The target was a polymerase beta nucleotidyltransferase domain-containing protein from Carboxydocella.

Target sequence: MSKESIYSLEDIKNKLEPIFRKFGLKRAAVFGSYARKEASMSSDVDLLVLLDDTFELEKYLKFEAAVKRALKKNVDILEYRCINPVMRDDILKEAIEIYGNKRQENTPGNS

Starting antibody Fv, numbered sequentially along each chain: VH: EVQLQQSGPELVKPGASVKISCKASGYTSTDVYMNWVKQSHGKNLEWIGLINLDNGNTRYNQKFKGKATLTVDKSSRTAYMELLSLTSEDSAVYYCARSKVYKQFFYVWGAGTTVTVSS VL: DIQMTQTTSSLSASLGDRVTISCRASQDIGVNLHWYQQKPDGTVNLLIFYAERLYSGVPSRFSGSGSGTDYSLTISNLEQEDIATYFCQQTYSKTYTFGGGTKLEIK

The predicted pose of the binder on its target:
């Protein structure tokens, strides 16, 4: 029904989080028009990912296919290491993290 | 599937101008850059510049500023390159090629347009 | 501008061979290095992007490696259809540049 809807960032997070867990991603963020809240129905989802050393060619291709299938939209997957310097500051400034190791930062009472 | 359709070969005289085209089919919204590449003598590849098919913004290799002018018809997503003040050094095959904004590799190339500058 | 050097301009090999084509950048370009194949009829195809990623539909006998300034394209188990000229390209800087190409012939 809402296949042509513009996803919210929460929609993207919820759809992709199981895939990020399955493939063992370290971090993921959304950038581009979705992060700027300027997306149209035809906009790609721009995804910035941190992959570990286990991502050889076959694993990467399976990951890419799974992401594209889950969103049923074009997804542009960019690794942090691949950001070209001309665009680095702009991408990193607008990126909104949707997955990653988060610190369980609790203020221990009297510990 | 994205395909690029380039205009046919051009035979032109020195001092003239020529305008060649590259039309994208199989539209996608993320493939907004059209790049242009010159191939001299069947060997050397030189990037001329790119144009954003949605807004017409350009970026040029400094070597080709004043020689090449890139434009777009946004409604048909047809890119144009005009070469000015032609000399024999402009005789080459000119390719268009698509890239994404954030992934700059050229994943689809046109078949090329041969420009021959001859008196 | 960043200069891309393919020292070997042509290379001859037999069917079934493994060959390696080299490309060197004049400065560190990280993984912003891509490989293209130009067939004798002029058709250009992307093979490898970001130094090592195989493009969709490209046979697995093609592989890429390297980072920094030194990069290689390896073709294992050469086939007749691999007769082509191979170009590296950097997209690290504002002005993209290509290597001079390496023409591969099957003897």
């Amino acid at each position: 029904m809402s296949k042509e809807s513009i996803y919210s960032l929460e929609d993207i997070k919820n759809k992709l989080e199981p895939i990020f867990r399955k493939f063992g991603l370290k971090r993921a963020a959304v950038f581009g028009s979705y992060a700027r809240k300027e997306a149209s129905m035809s906009s790609d989802v721009d995804l910035l990912v941190l992959l570990d050393d286990t991502f050889e060619l076959e694993k990467y291709l399976k990951f890419e296919a799974a992401v594209k299938r889950a969103l049923k939209k074009n997804v542009d997957i960019l690794e942090y290491r691949c950001i070209n310097p001309v665009m680095r500051d702009d991408i990193l400034k607008e990126a909104i993290e949707i997955y990653g190791n988060k610190r369980q930062e609790n203020t221990p009472g009297n510990s | 599937e994205v395909q690029l359709q380039q205009s046919g070969p051009e035979l032109v005289k020195p001092g003239a101008s020529v305008k060649i085209s590259c039309k994208a089919s199989g539209y996608t919204s993320t493939d907004v850059y059209m790049n242009w590449v010159k191939q001299s003598h069947g060997k050397n590849l030189e990037w001329i510049g790119l144009i954003n098919l949605d807004n017409g913004n350009t970026r040029y290799n400094q070597k080709f500023k004043g020689k090449a002018t890139l434009t777009v018809d946004k409604s048909s997503r047809t890119a144009y390159m005009e070469l000015l003040s032609l000399t024999s050094e402009d005789s080459a095959v000119y390719y268009c090629a698509r890239s994404k904004v954030y992934k700059q590799f050229f994943y689809v190339w046109g078949a090329g347009t041969t420009v021959t500058v001859s008196s | 501008d960043i200069q891309m050097t393919q020292t070997t301009s042509s290379l001859s090999a037999s069917l079934g061979d493994r060959v390696t084509i080299s490309c060197r950048a004049s400065q560190d370009i990280g993984v912003n290095l891509h490989w293209y194949q130009q067939k004798p009829d002029g058709t250009v195809n992307l093979l490898i992007f970001y130094a090592e990623r195989l493009y969709s539909g490209v046979p697995s006998r093609f592989s890429g490696s390297g980072s920094g300034t030194d990069y290689s394209l390896t073709i294992s188990n050469l086939e007749q259809e691999d007769i082509a000229t191979y170009f590296c390209q950097q997209t690290y800087s504002k002005t993209y540049t290509f290597g001079g190409g390496t023409k591969l012939e099957i003897k």

All structures and outcomes described here were computed, and none was measured.

The first variant carried VH K100->D, in CDR-H3, and was less likely to bind than the starting design, by the model. The lysine had formed a salt bridge with target D44. The aspartate lost that pairing and placed a negative charge near target D76. Attraction to an acidic patch had probably turned into repulsion, and the starting design remained the running best.

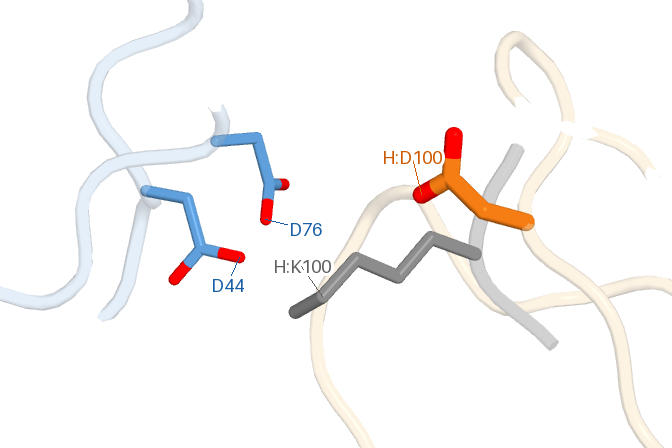
VH K100->D beside target D44 and D76, with the old side chain in gray, the new one in orange and the target's residues in blue. Each close-up shows one of several predicted models, with close polar atoms joined by dashes; the description keeps to bonds found in a majority of the models.

The substitution VL N32->Q, in CDR-L1, was predicted to stabilize the complex. The asparagine had only grazed target C82, I83 and N84, whereas the glutamine hydrogen-bonded to the backbone of C82 and rested against N84. Glutamine has the same amide on a side chain one methylene longer, so the gain plausibly came from reach. Elsewhere, VL R53 acquired a hydrogen bond to the backbone of target F55. This variant became the running best.

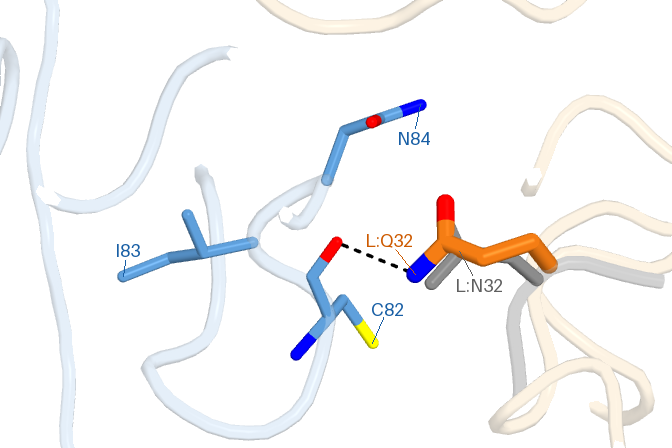
VL N32->Q with target C82, I83 and N84.

Combining VH K100->R and VH Q104->L, both in CDR-H3, left the predicted stability of the complex about the same. The lysine had paired with target D44 and lain against D76, and the arginine formed salt bridges with both. At VH position 104, leucine made only marginal contact with target N84 and M87, as glutamine had. With the positive charge preserved and the leucine hardly engaged, the interface may have changed too little to matter. Neither substitution was kept.

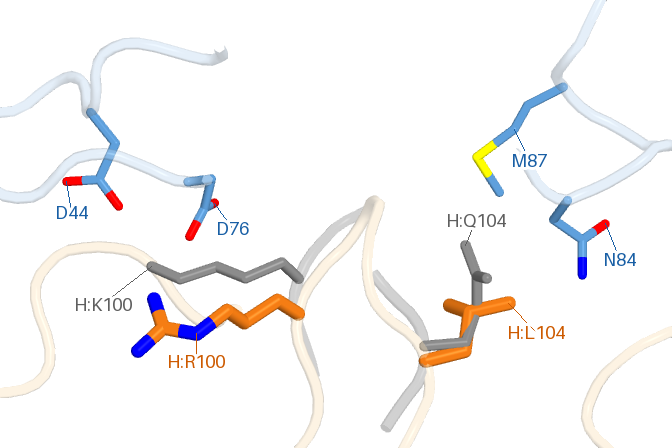
VH K100->R and VH Q104->L with target D44, D76, N84 and M87.

With VH Y102->L and VH K103->D, again in CDR-H3, the model made the antibody far less likely to bind. In the running best, the tyrosine lay against target F31, G32, D46, M87 and I91 and hydrogen-bonded to R36. The lysine touched target D76 and hydrogen-bonded to the backbone of I77. The variant could not be placed reliably on the target, so its contacts were unknown. Removing a well-embedded ring and bringing an acid toward target D76 could each have done harm, but this pair did not separate the effects. It was discarded.

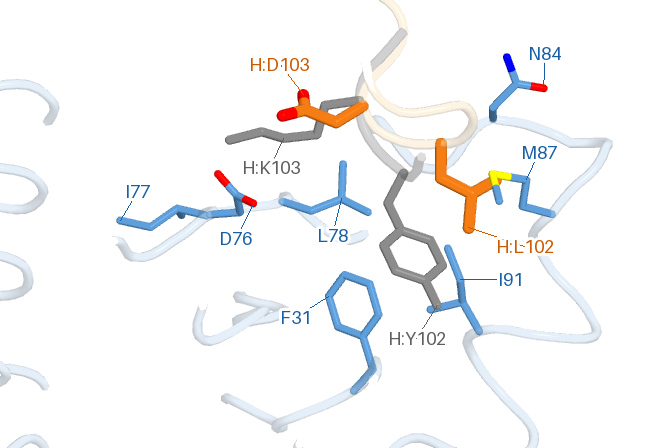
VH Y102->L and VH K103->D, laid onto the earlier design's pose, with target F31, D76, I77, M87 and I91.

The next variant joined VH Q104->L to VL Y50->F and VL L54->M in CDR-L2, and it was more likely to bind, by the model. This time VH L104 settled against target N84 and M87, which the glutamine had barely reached. VL F50 kept the tyrosine's contacts with target L78 and C82, and VL M54 kept the leucine's contact with target L57. Leucine beside a methionine, and a ring without a hydroxyl on a nonpolar patch, could both have improved hydrophobic packing. No single substitution could take the credit, particularly as VH Q104->L had already appeared in a neutral variant. All three passed into the new running best.

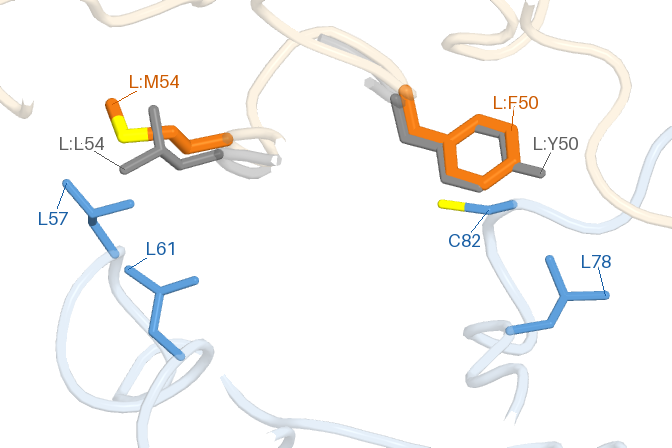
VL Y50->F and VL L54->M with target L57, L61, L78 and C82.

VH K103->M, together with the reversions VL Q32->N and VL M54->L, was predicted to destabilize the complex greatly. The methionine touched target D76 and I77, but it lacked the lysine's charge and its hydrogen bond to the I77 backbone. VL N32 had no lasting contact in place of the glutamine's hold on target C82 and N84, while VL L54 met target L57 and L61. Farther away, VL V31 gained contact with target C82, but VH S29 lost a hydrogen bond to target D44 and VH L104 came away from target N84 and M87. The lost polar interactions seemed the likeliest cause, although their shares were unresolved. The running best stood.

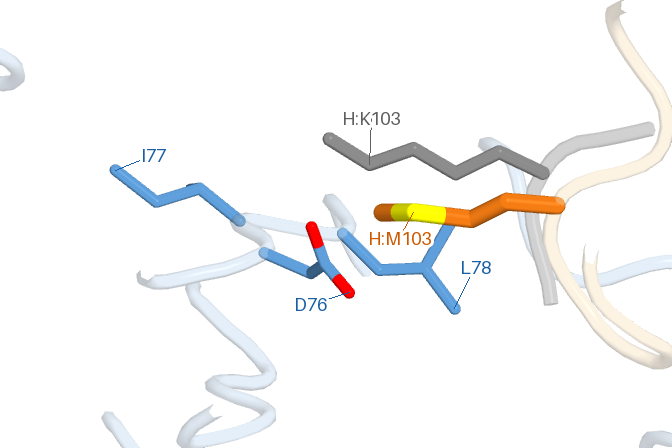
VH K103->M with target D76, I77 and L78.

After VL V31->P, in CDR-L1, the design was about as likely to bind as the running best, by the model. Proline packed against target R81 and C82, which valine had only brushed, and VL Q32 gained a hydrogen bond to target N84. The contacts did not explain why these additions brought no benefit. Valine was retained.

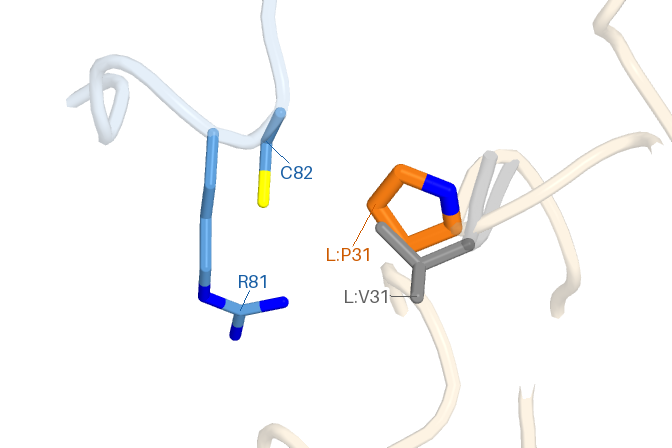
VL V31->P with target R81 and C82.

Made alone, VH Y102->L was predicted to destabilize the complex severely. Leucine still reached the hydrophobic target residues F31, M87 and I91, but it gave up the contacts with G32 and D46 and the hydrogen bond to R36. The bond from VH S29 to target D44 also disappeared. This partly polar site apparently called for tyrosine's broad ring and hydrogen-bonding ability as well as its hydrophobicity. The variant was rejected, and it showed that replacing the tyrosine could cause a large predicted loss even with VH K103 intact.

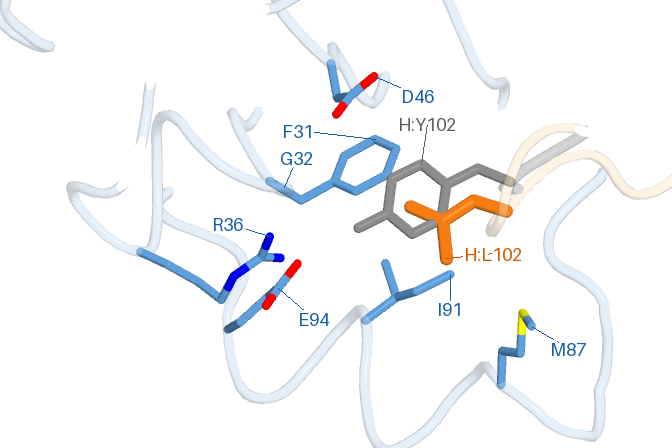
VH Y102->L with target F31, G32, R36, D46, M87 and I91.

A variant bearing VH K100->N in CDR-H3, with VL F50->L and VL R53->F in CDR-L2, was much less likely to bind, by the model. Beforehand, VH K100 had formed salt bridges with target D44 and D76, and VL F50 had covered target L78 and C82. VL R53 had paired with target E79, leaned on Y60 and hydrogen-bonded to the backbone of F55. No dependable arrangement of the new complex emerged. Removing positive charges that faced separate acidic sites offered a reasonable explanation, though the smaller side chain at VL position 50 might have contributed. None of these substitutions went forward.

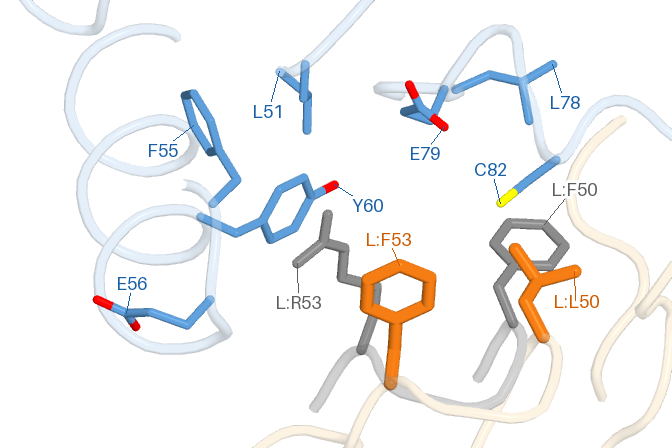
VL R53->F and VL F50->L with target F55, Y60, L78, E79 and C82.

VL E52->Q, in CDR-L2, made no appreciable difference to predicted binding. The glutamate had formed a salt bridge with target R81, and the neutral glutamine scarcely met that residue. The bridge therefore appeared to be worth little, as can happen when the cost of shedding water offsets the attraction between charges. The running best kept its glutamate.

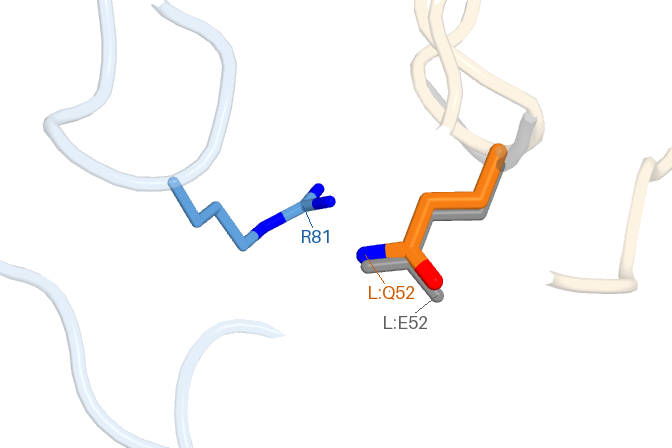
VL E52->Q with target R81.

Pairing VH T30->S, in CDR-H1, with VL M54->L was predicted to stabilize the complex. Although VH T30 had contacted target D44 in the starting design, in the running best it merely skimmed target S42. With serine there, a hydrogen bond formed between its backbone and that of S42, perhaps because the smaller, unbranched side chain let the loop sit closer. At VL position 54, leucine lay against target L57 just as methionine had. The visible change was thus in VH, but neither substitution was tested alone. Both entered the running best.

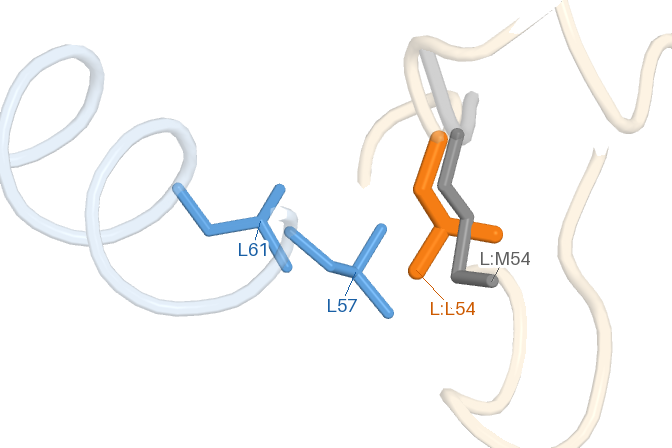
VL M54->L with target L57 and L61.

The combination of VH L104->Q, VL Q32->H and VL F50->Y made binding far less likely, by the model. VH Q104 kept contact with target N84 but not M87, and VL Y50 kept target C82 but not L78. The histidine touched target C82 and N84 without the glutamine's hydrogen bond to the backbone, and VH S30 lost its bond to target S42. New contacts from VL V31, Y92 and K94 to target C82, N84 and V86, respectively, evidently did not compensate. Poorer nonpolar packing and lost hydrogen bonds could both have played a part, and the variant was set aside.

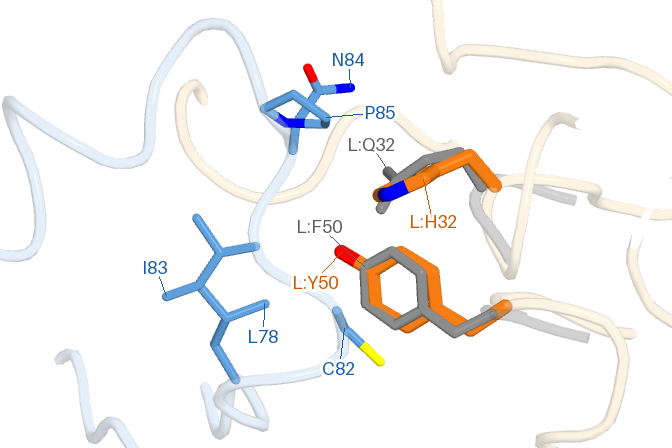
VL Q32->H and VL F50->Y with target L78, C82, I83, N84 and P85.

The single substitution VL R53->T, in CDR-L2, was predicted to destabilize the complex. Arginine had reached the backbone of target F55, the side chain of Y60 and the charge of E79, whereas the short threonine made no persistent contact. VL V31 gained packing against target C82, and VL Q32 a hydrogen bond to target N84. Even so, the arginine's interactions seemed to outweigh both these gains and its unfavorable closeness to the positive target R81, and it was retained.

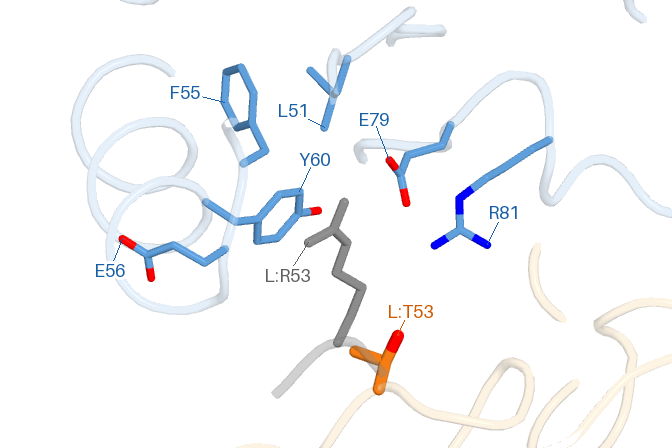
VL R53->T with target F55, Y60, E79 and R81.

With VL Q32->P, in CDR-L1, the complex was predicted to be strongly destabilized. Proline cannot donate a hydrogen bond, and it preserved neither the glutamine's bond to the backbone of target C82 nor its contact with N84. The changes extended into VH, where S29 and S30 lost their bonds to target D44 and S42, and VH K100 no longer packed against target D76, although VH D31 gained a salt bridge with target R36. Such distant effects suggested that the whole Fv had shifted. Glutamine stayed in the running best.

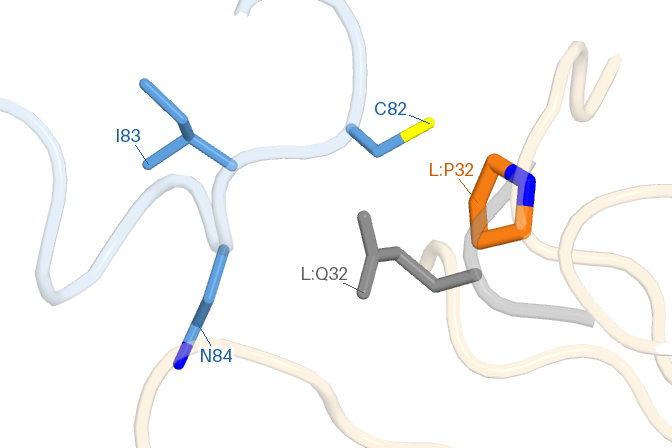
VL Q32->P with target C82, I83 and N84.

VH S29->Y in CDR-H1 and VL Q32->S in CDR-L1 gave a variant that was far less likely to bind, by the model. The bulky tyrosine exchanged the serine's hydrogen bond to target D44 for packing against target S42 and N74, and neighboring VH S30 lost its backbone bond to target S42. VL S32, like asparagine before it, appeared too short to hold the target. Added contacts from VL V31 to target C82 and from the VL Y92 backbone to target N84 did not rescue the variant. Either substitution could have caused the loss, and neither was kept.

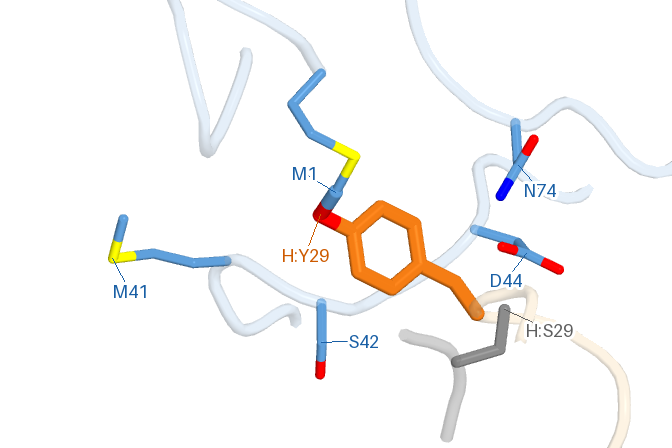
VH S29->Y with target S42, D44 and N74.

The best design overall carried VH T30->S, VH Q104->L, VL N32->Q and VL Y50->F, with VL position 54 back at its original leucine. By the model, it was far more likely to bind than the starting design, and its interface was predicted with confidence.

Final sequence: VH: EVQLQQSGPELVKPGASVKISCKASGYTSSDVYMNWVKQSHGKNLEWIGLINLDNGNTRYNQKFKGKATLTVDKSSRTAYMELLSLTSEDSAVYYCARSKVYKLFFYVWGAGTTVTVSS VL: DIQMTQTTSSLSASLGDRVTISCRASQDIGVQLHWYQQKPDGTVNLLIFFAERLYSGVPSRFSGSGSGTDYSLTISNLEQEDIATYFCQQTYSKTYTFGGGTKLEIK

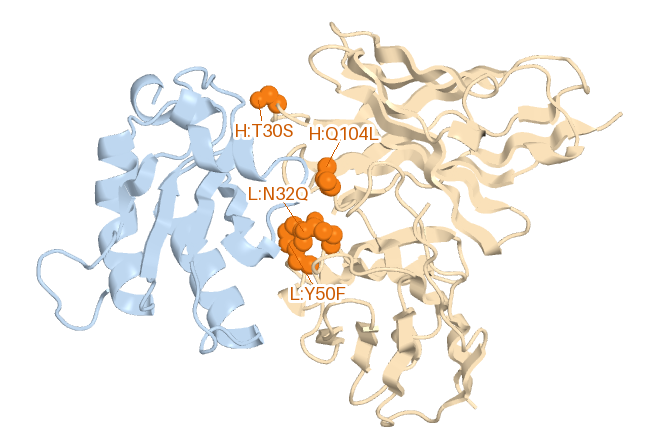
The whole final complex, with the target in pale blue, the binder in pale orange and the side chains that differ from the start as orange spheres.

For this target, the predictions favored a tyrosine at VH 102, packed among target F31, M87 and I91 and hydrogen-bonded to R36. They favored a positive charge at VH 100, facing target D44 and D76, and probably a lysine at VH 103, which was only ever replaced alongside other residues. In VL, they favored a glutamine at 32 to reach the backbone of target C82, and an arginine at 53 to span target F55, Y60 and E79. Support for small serines at VH 29 and 30, leucine at VH 104 against target M87, and phenylalanine at VL 50 against target L78 came only from combined substitutions. Leucine or methionine at VL 54 covered target L57, while VL 31 tolerated proline and VL 52 glutamine. The predictions argued against placing acids near target D44 and D76, trading VH Y102 for leucine, or shortening the polar side chains at VL 32 and 53.